Designing a small helical binder for V-type ATP synthase subunit F

The surface our binder covers on this bacterial subunit F is largely hydrophobic, made of strands rich in valine and isoleucine with helices and loops beside them. All structures and outcomes here are model predictions, and experiments might disagree with them.

The target's sequence: MVEKIAVIGDKDSVLAFRSVGVEVFDATTASEAKALVRKLSQEQYAVVIIAENLAEQIPDVLEKVKTQSFPAIVPIPTTAESSGFGMKGIKNNVEKAIGIDIIFNKEDKQ

The starting binder, 63 residues in three helices: SRLYEFRETLRRVKKTASKRALKLVASILVTFYIREEIEETDDPDEIRAFIAAYQAIQDEILN

Here is the predicted structure of the unmutated complex.
């Protein structure tokens, strides 16, 4: 069963996903996002999460990937905001929801 | 609607991903969709109803 998950977006917006086992790929332009989607669609990813603002700019590439069984393309309504507050909130909610109380739970308390 | 998109996305992910990956995707989507709903309304009862609706869908798909 394919298990790898990637996220494509502005690094400052998506970096926190790495702490929950998501591979982070930095892209801020449609050209960068397009190249990453093409590359990752040929690898063993179950899910590729992509910022909606990038996804809106590359509909042709995403439509081609949808003809494949995997990866599932999952757009998220994130922004290019670099605020650590927003990223920390996402990380906390994800960790609580999936029940990860691991050796790194000190970040949940901060 | 974001509720419909949420359900359909989780169904697609369930076909290809482990249960752990599915839970992770669900948590990510709920976080972002709830932030959108909060931006659209100040009514805390409406916000609680949206959260409950997302949780019900998550429970349906994961169980």
């Amino acid at each position: 069963m394919v298990e790898k998950i990637a996220v494509i977006g502005d690094k400052d917006s998506v970096l926190a996903f790495r702490s929950v086992g998501v591979e982070v790929f930095d892209a801020t332009t449609a050209s960068e996002a397009k190249a990453l989607v093409r590359k990752l669609s040929q690898e063993q990813y179950a899910v590729v999460i992509i910022a909606e603002n990038l996804a809106e700019q590359i509909p042709d590439v995403l439509e081609k990937v949808k003809t494949q069984s995997f990866p599932a393309i999952v757009p998220i309504p994130t922004t290019a905001e670099s605020s650590g507050f927003g990223m920390k909130g996402i990380k906390n909610n994800v960790e609580k929801a999936i029940g990860i109380d691991i050796i790194f739970n000190k970040e949940d308390k901060q | 609607s974001r509720l419909y998109e949420f359900r359909e996305t989780l169904r697609r992910v369930k076909k290809t991903a482990s249960k752990r990956a599915l839970k992770l995707v669900a948590s990510i989507l709920v976080t972002f969709y709830i932030r959108e709903e909060i931006e659209e309304t100040d009514d805390p009862d409406e916000i609680r109803a949206f959260i409950a609706a997302y949780q019900a869908i998550q429970d349906e798909i994961l169980n």

Each candidate is made from the best design so far, the template, and compared with it.

1. In the binder's first helix, Arg2 forms a salt bridge with target Glu52, and Val13 rests on target Val47. Does R2M/V13A improve binding? No, the prediction is a large regression, with no reliable pose. Methionine lacks the charge and alanine offers less hydrophobic surface; either loss could be responsible.

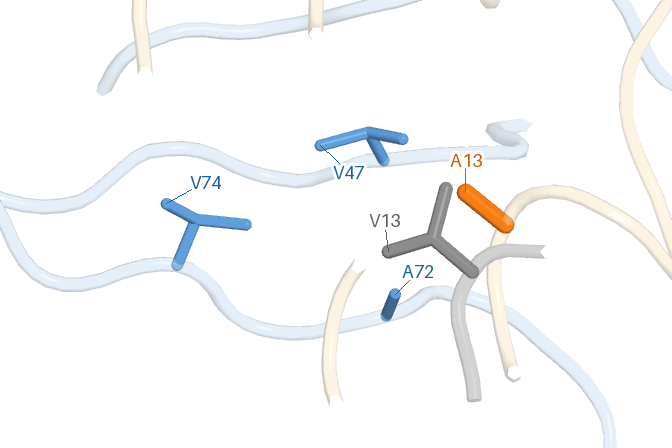
V13A near target Val47, Ala72 and Val74, with the old side chain gray, the new one orange and the target's residues blue. In every panel, a dashed line is a polar contact in that particular model; the discussion ignores those that don't recur across predictions.

2. In the binder's second helix, Leu24 lies against target Val20 and Leu29 against target Val74. Would L24I/L29V make the binder better? Probably, yes: it is predicted to bind better and becomes the template. The binder shifts, bringing Ile24 to target Ile5 and Ile98, Val29 to target Ile76, and Ile28 to target Ile49. The beta-branched pair may seat the helix more snugly.

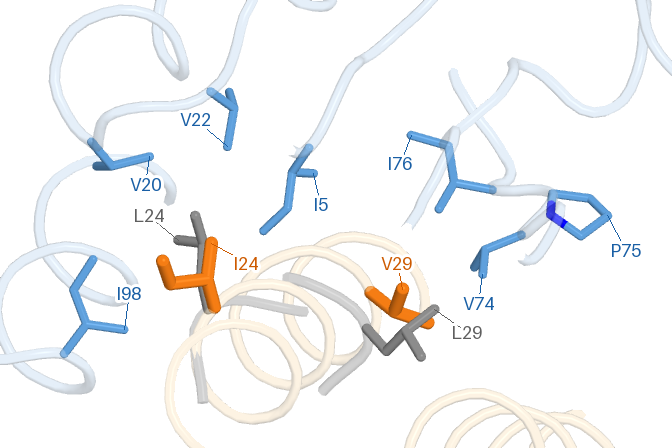
L24I/L29V among target Ile5, Val20, Val74, Ile76 and Ile98.

3. Binder Arg12 hydrogen-bonds to the backbone of target Ile73, while binder Ile28 nestles against target Phe17 and Ile49. How does R12L/I28N compare with the template? It falls far short in predicted affinity, and no convincing pose emerges. A short amide among hydrophobic neighbours is a plausible culprit, though the two mutations cannot be separated.

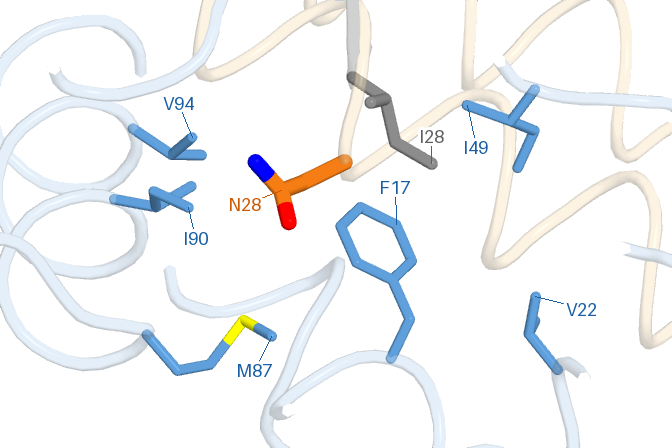
I28N near target Phe17, Val22 and Ile49.

4. Beside Ile28, binder Phe32 spans target Phe17, Ile76, Pro77, Thr78 and Met87. Does I28Q/F32Y reduce affinity? Yes, sharply, in the prediction, and the binder's placement becomes uncertain. Both mutations bring polar groups into a greasy patch, and tyrosine's hydroxyl may also lack room.

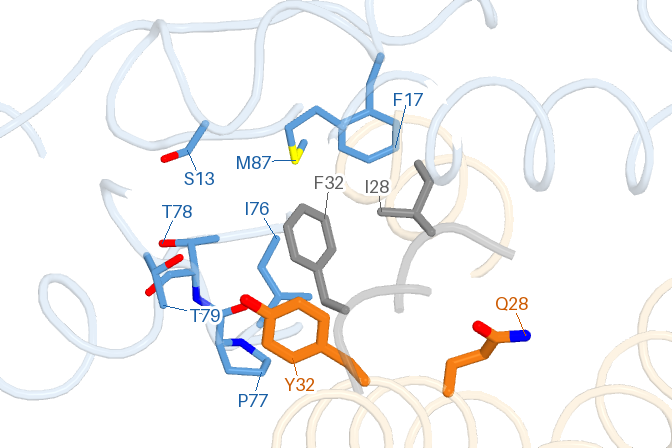
I28Q/F32Y laid onto the template's pose, near target Phe17, Ile76, Pro77 and Met87.

5. Does F32W alone, enlarging the ring that reaches from target Phe17 to Pro77, improve binding? No, it is a large computed regression, without a dependable pose. Tryptophan is still mostly hydrophobic, so excess bulk is the likelier problem.

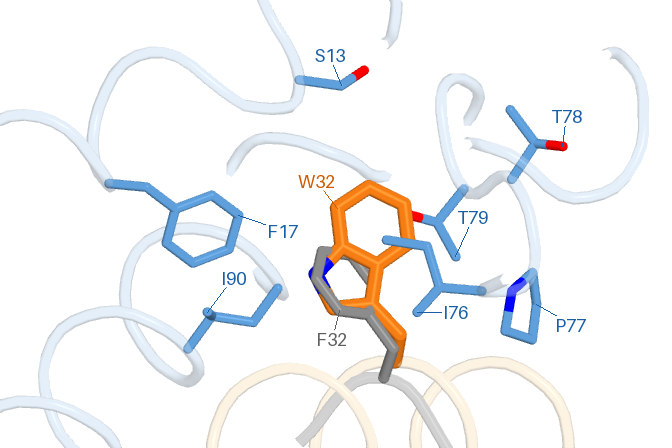
F32W near target Phe17, Ile76, Pro77 and Thr78.

6. Would I28K, replacing the isoleucine against target Phe17 and Ile49, make the binder better? Probably not; it looks far worse, and the model cannot place it confidently. Lysine's long, positively charged side chain presumably finds neither a good fit nor a partner here.

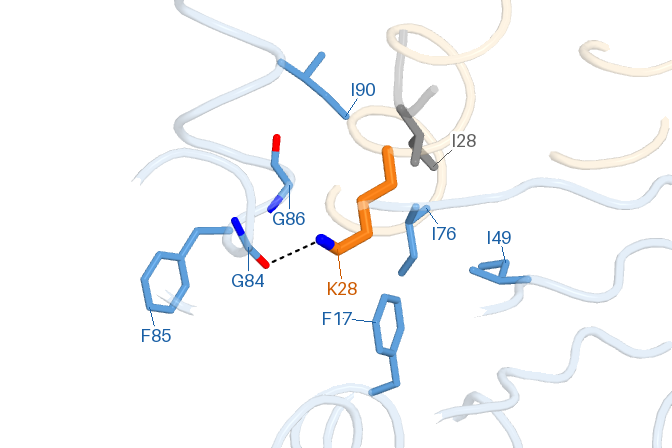
I28K near target Phe17, Ile49 and Ile76.

7. Binder Arg2 now touches target Pro77 as well as pairing with Glu52. How does R2Y compare with the template? It falls short in predicted affinity. Tyr2 keeps no lasting contact and the binder shifts, which suggests that arginine's charge and reach help anchor this end of the helix.

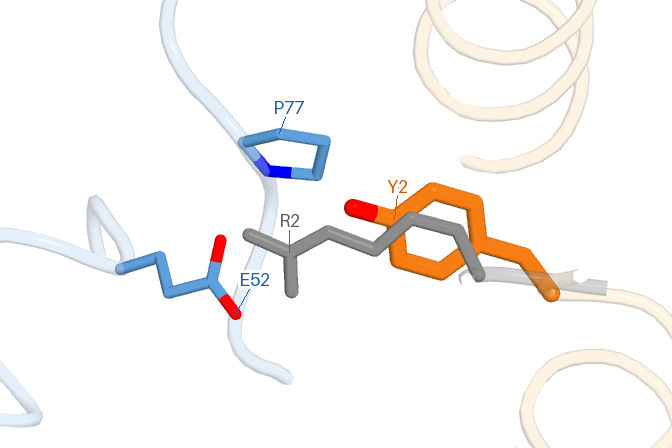
R2Y near target Glu52 and Pro77.

8. Does R2S/F32R, replacing both the partner of target Glu52 and the ring against target Phe17 and Ile76, reduce affinity? Yes, a steep drop is predicted, with no trustworthy pose. Serine cannot make the salt bridge, and arginine puts a bulky charge on hydrophobic ground; both may contribute.

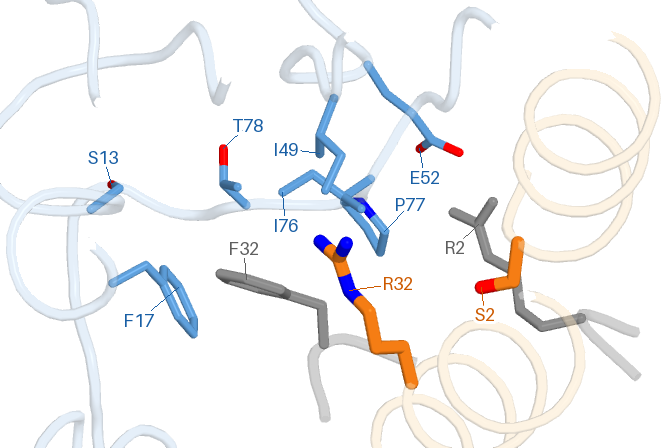
R2S/F32R laid onto the template's pose, near target Phe17, Glu52, Ile76 and Pro77.

9. Early in the second helix, binder Ala21 and Ile24 both touch target Ile5, and Ile24 also reaches target Ile98. Does A21E/I24N improve binding? No, the model gives a large regression and no settled pose. Asparagine is a poor substitute in hydrophobic packing, and glutamate may be repelled by nearby target Glu3.

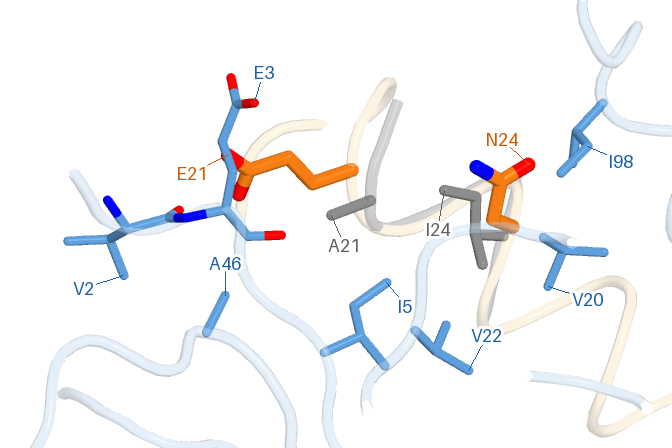
A21E/I24N laid onto the template's pose, near target Glu3, Ile5 and Ile98.

10. Binder Thr9, in the first helix, sits on target Val74, and Ile28 on target Phe17 and Ile49. Would T9M/I28L make the binder better? Probably not; it is predicted to be far worse. The binder moves, with Met9 still on Val74 and Leu28 keeping Phe17 but losing Ile49. Both newcomers are hydrophobic, so the shape of one or both may be at fault.

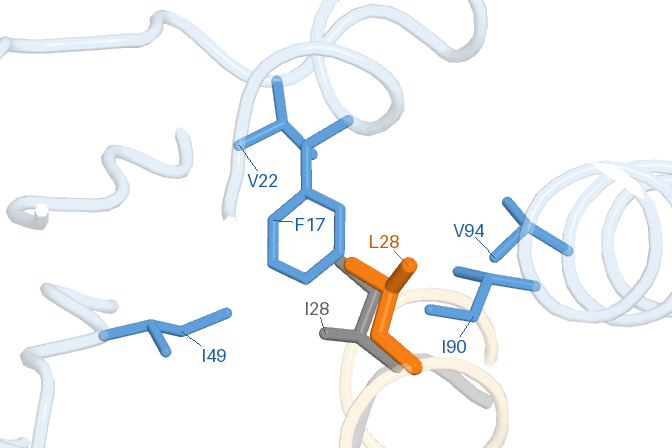
I28L near target Phe17, Val22 and Ile49.

11. Binder Arg12 bonds to the backbone of target Ile73, and Glu39, in the second helix, grazes target Thr79. How does R12K/E39M compare with the template? Its computed affinity is lower. Lys12 bonds instead to the backbone of target Lys66 and Gln68, while Met39 has no regular partner. These small exchanges do not clearly explain the decline.

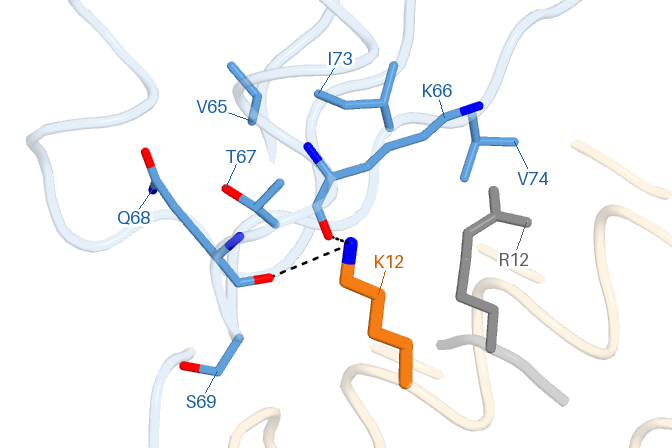
R12K near target Lys66, Gln68 and Ile73.

12. With binder Arg2 paired to target Glu52 and Ala21 against target Ile5, does R2Y/A21M reduce affinity? Yes, the predicted loss is large. In a shifted pose, Tyr2 only brushes target Pro77, and Met21 lies against target Glu3 and Ile5. R2Y alone costs less, so methionine probably adds harm, perhaps by crowding the start of the second helix.

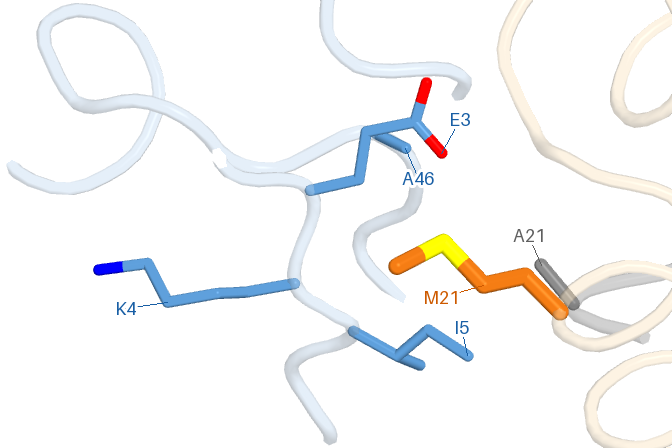
A21M near target Glu3, Ile5 and Ala46.

13. Binder Ile24 contacts target Ile5 and Ile98, and one turn along, Ile28 contacts target Phe17 and Ile49. Does I24K/I28F improve binding? No, a large regression is predicted, and the pose is unreliable. A charge at the first position or a rigid ring at the second could spoil the fit.

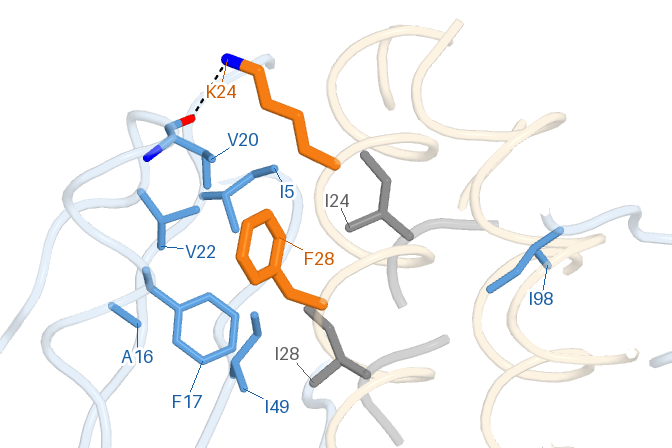
I24K/I28F among target Ile5, Phe17, Ile49 and Ile98.

14. Would I28E/V29T make the binder better, given that Ile28 touches target Phe17 and Ile49, and Val29 target Ile76? Probably not; predicted binding looks about unchanged, and the template stays. The binder resettles, with Glu28 against target Phe17 and Val20, and Thr29 against target Phe17, Ile49 and Ile76. Binder Tyr33 gains a hydrogen bond to the backbone of target Pro75. This rearrangement may offset the isoleucine's loss, so position 28 can accept a charge in at least one setting.

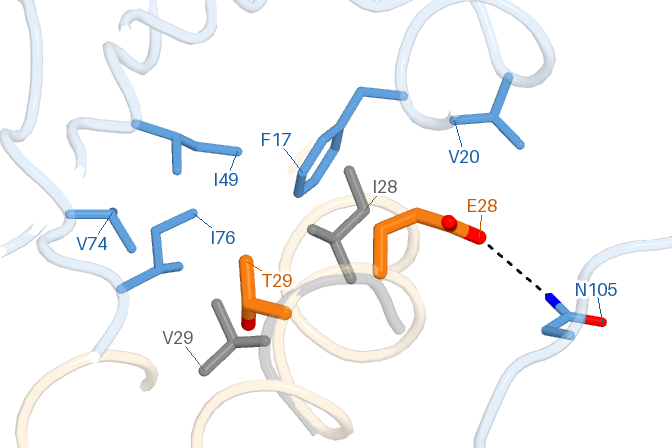
I28E/V29T near target Phe17, Val20, Ile49 and Ile76, with the old binder laid onto the new pose.

15. Binder Thr16, late in the first helix, leans on target Phe70, and Ala21 on target Ile5. How does T16V/A21T compare with the template? It outperforms it in the prediction and takes its place. Val16 lightly touches Phe70 and its surroundings, while Thr21 keeps Ile5 and adds a hydrogen bond to target Glu3. That bond is a plausible source of the gain, though valine may share the credit.

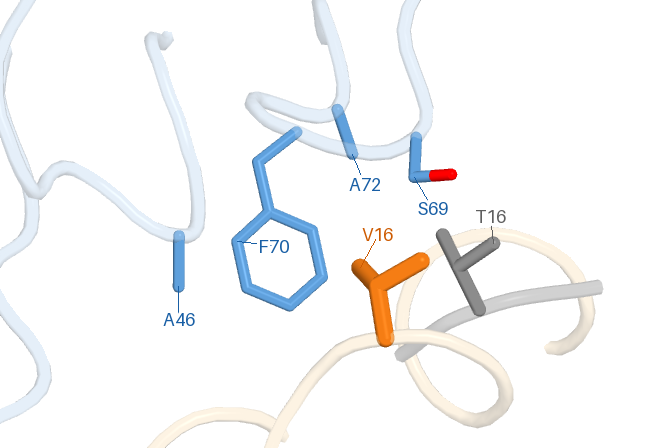
T16V near target Ala46, Ser69, Phe70 and Ala72.

16. Binder Glu5, in the first helix, lies close to the like charge of target Glu52. Does E5H reduce affinity? Yes, greatly, according to the model. His5 barely reaches target Asn105, and the displaced binder loses both the Arg2 salt bridge and Thr9's contact with target Val74. Despite the apparent repulsion, Glu5 may help hold the first helix, or Arg2, in position.

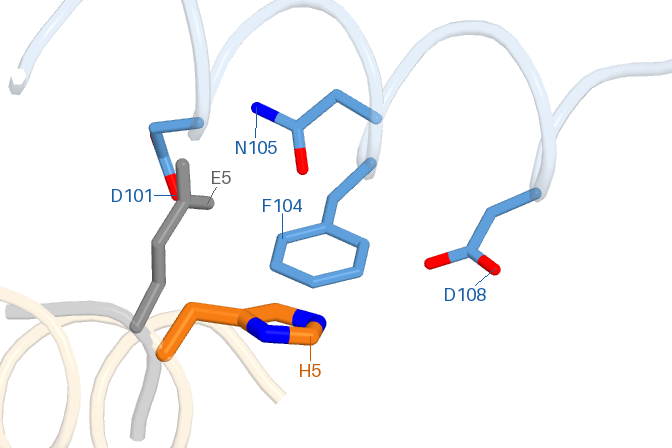
E5H near target Asp101, Phe104 and Asn105, with the old binder laid onto the new pose.

17. In the second helix, binder Ser27 has no consistent target contact, while Phe32 covers target Phe17, Ile76, Pro77, Thr78 and Met87. Does S27R/F32A improve binding? Yes, an improvement is predicted, and this becomes the template. Arg27 lies along target Val20, Ala32 retains Ile76 and Pro77, and binder Ile28 gains target Val20 and Val22. Removing the ring may let the helix settle differently, or arginine's new contact may outweigh its loss.

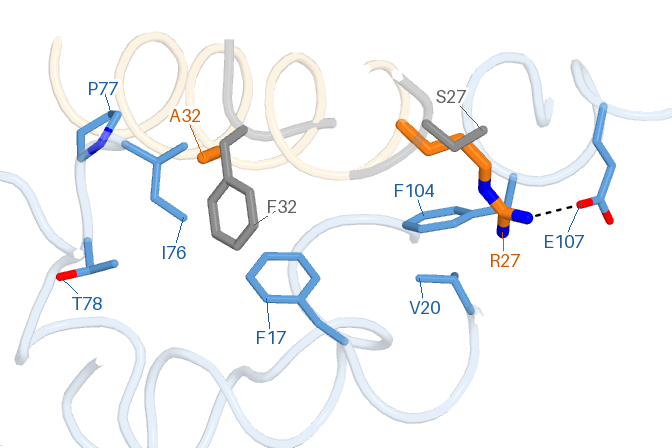
S27R/F32A near target Phe17, Val20, Ile76, Pro77 and Phe104.

18. Binder Tyr54, in the third helix, makes no sustained contact with the target. Would Y54L make the binder better? Probably, yes: predicted binding improves, and the mutation is kept. Leu54 has no steady partner either, so contacts do not explain the gain. Leucine favors helices and might steady the binder's own fold.

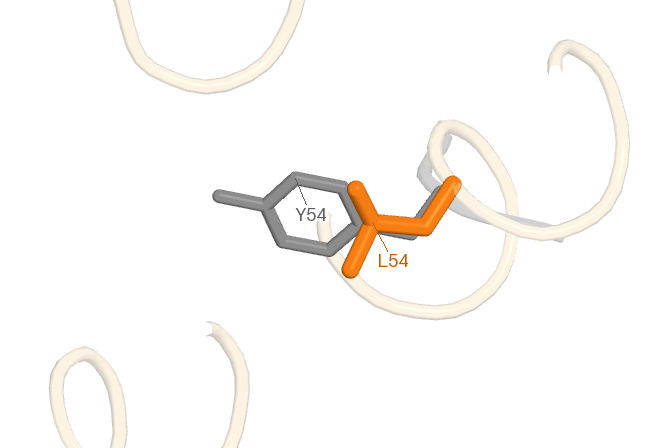
Y54L, with no target residue close enough to be drawn.

19. Binder Arg12 still bonds to the backbone of target Ile73, and Pro44, in the third helix, skims target Ala97. How does R12S/P44A compare with the template? It matches it closely in predicted affinity, so the template stays. Neither new residue holds a target contact, suggesting that the Arg12 hydrogen bond is dispensable here.

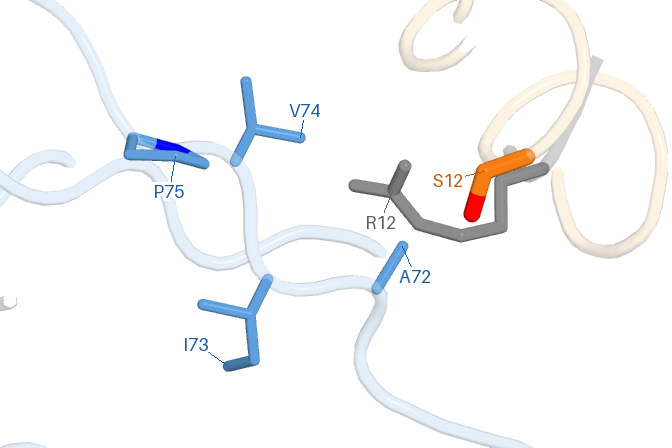
R12S near target Ala72, Ile73, Val74 and Pro75.

The best design overall is candidate 18, which carries T16V/A21T/L24I/S27R/F32A/L29V/Y54L. It is predicted to bind far better than the start, with a confidently modelled interface.

Its sequence: SRLYEFRETLRRVKKVASKRTLKIVARIVVTAYIREEIEETDDPDEIRAFIAALQAIQDEILN

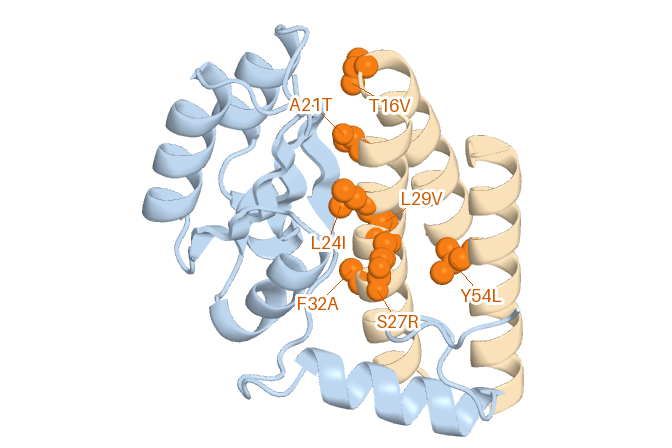
The final complex, with the target pale blue, the binder pale orange and the side chains that differ from the start as orange spheres.

What does this target want? The predictions favor a second helix of compact hydrophobic side chains: binder Ile24 on target Ile5, Val25 on target Val47, Ile28 among target Phe17, Val20, Val22 and Ile49, and Val29 and Ala32 on target Ile76. At the edges they favor well-placed polar groups: binder Arg2 paired with target Glu52, Thr21 bonded to target Glu3, and Arg27 reaching across target Val20 to the backbone of Phe104. They also favor keeping binder Glu5 and choosing leucine at 54. Most gains come from paired mutations, so individual credit is uncertain.

The predictions disfavor anything larger than phenylalanine at binder position 32, methionine or glutamate at 21, and asparagine or lysine at 24, though only tryptophan among these is tested alone. Position 28 is safest as isoleucine: every candidate that replaces it fares far worse, except for glutamate accompanied by Thr29 in a shifted pose.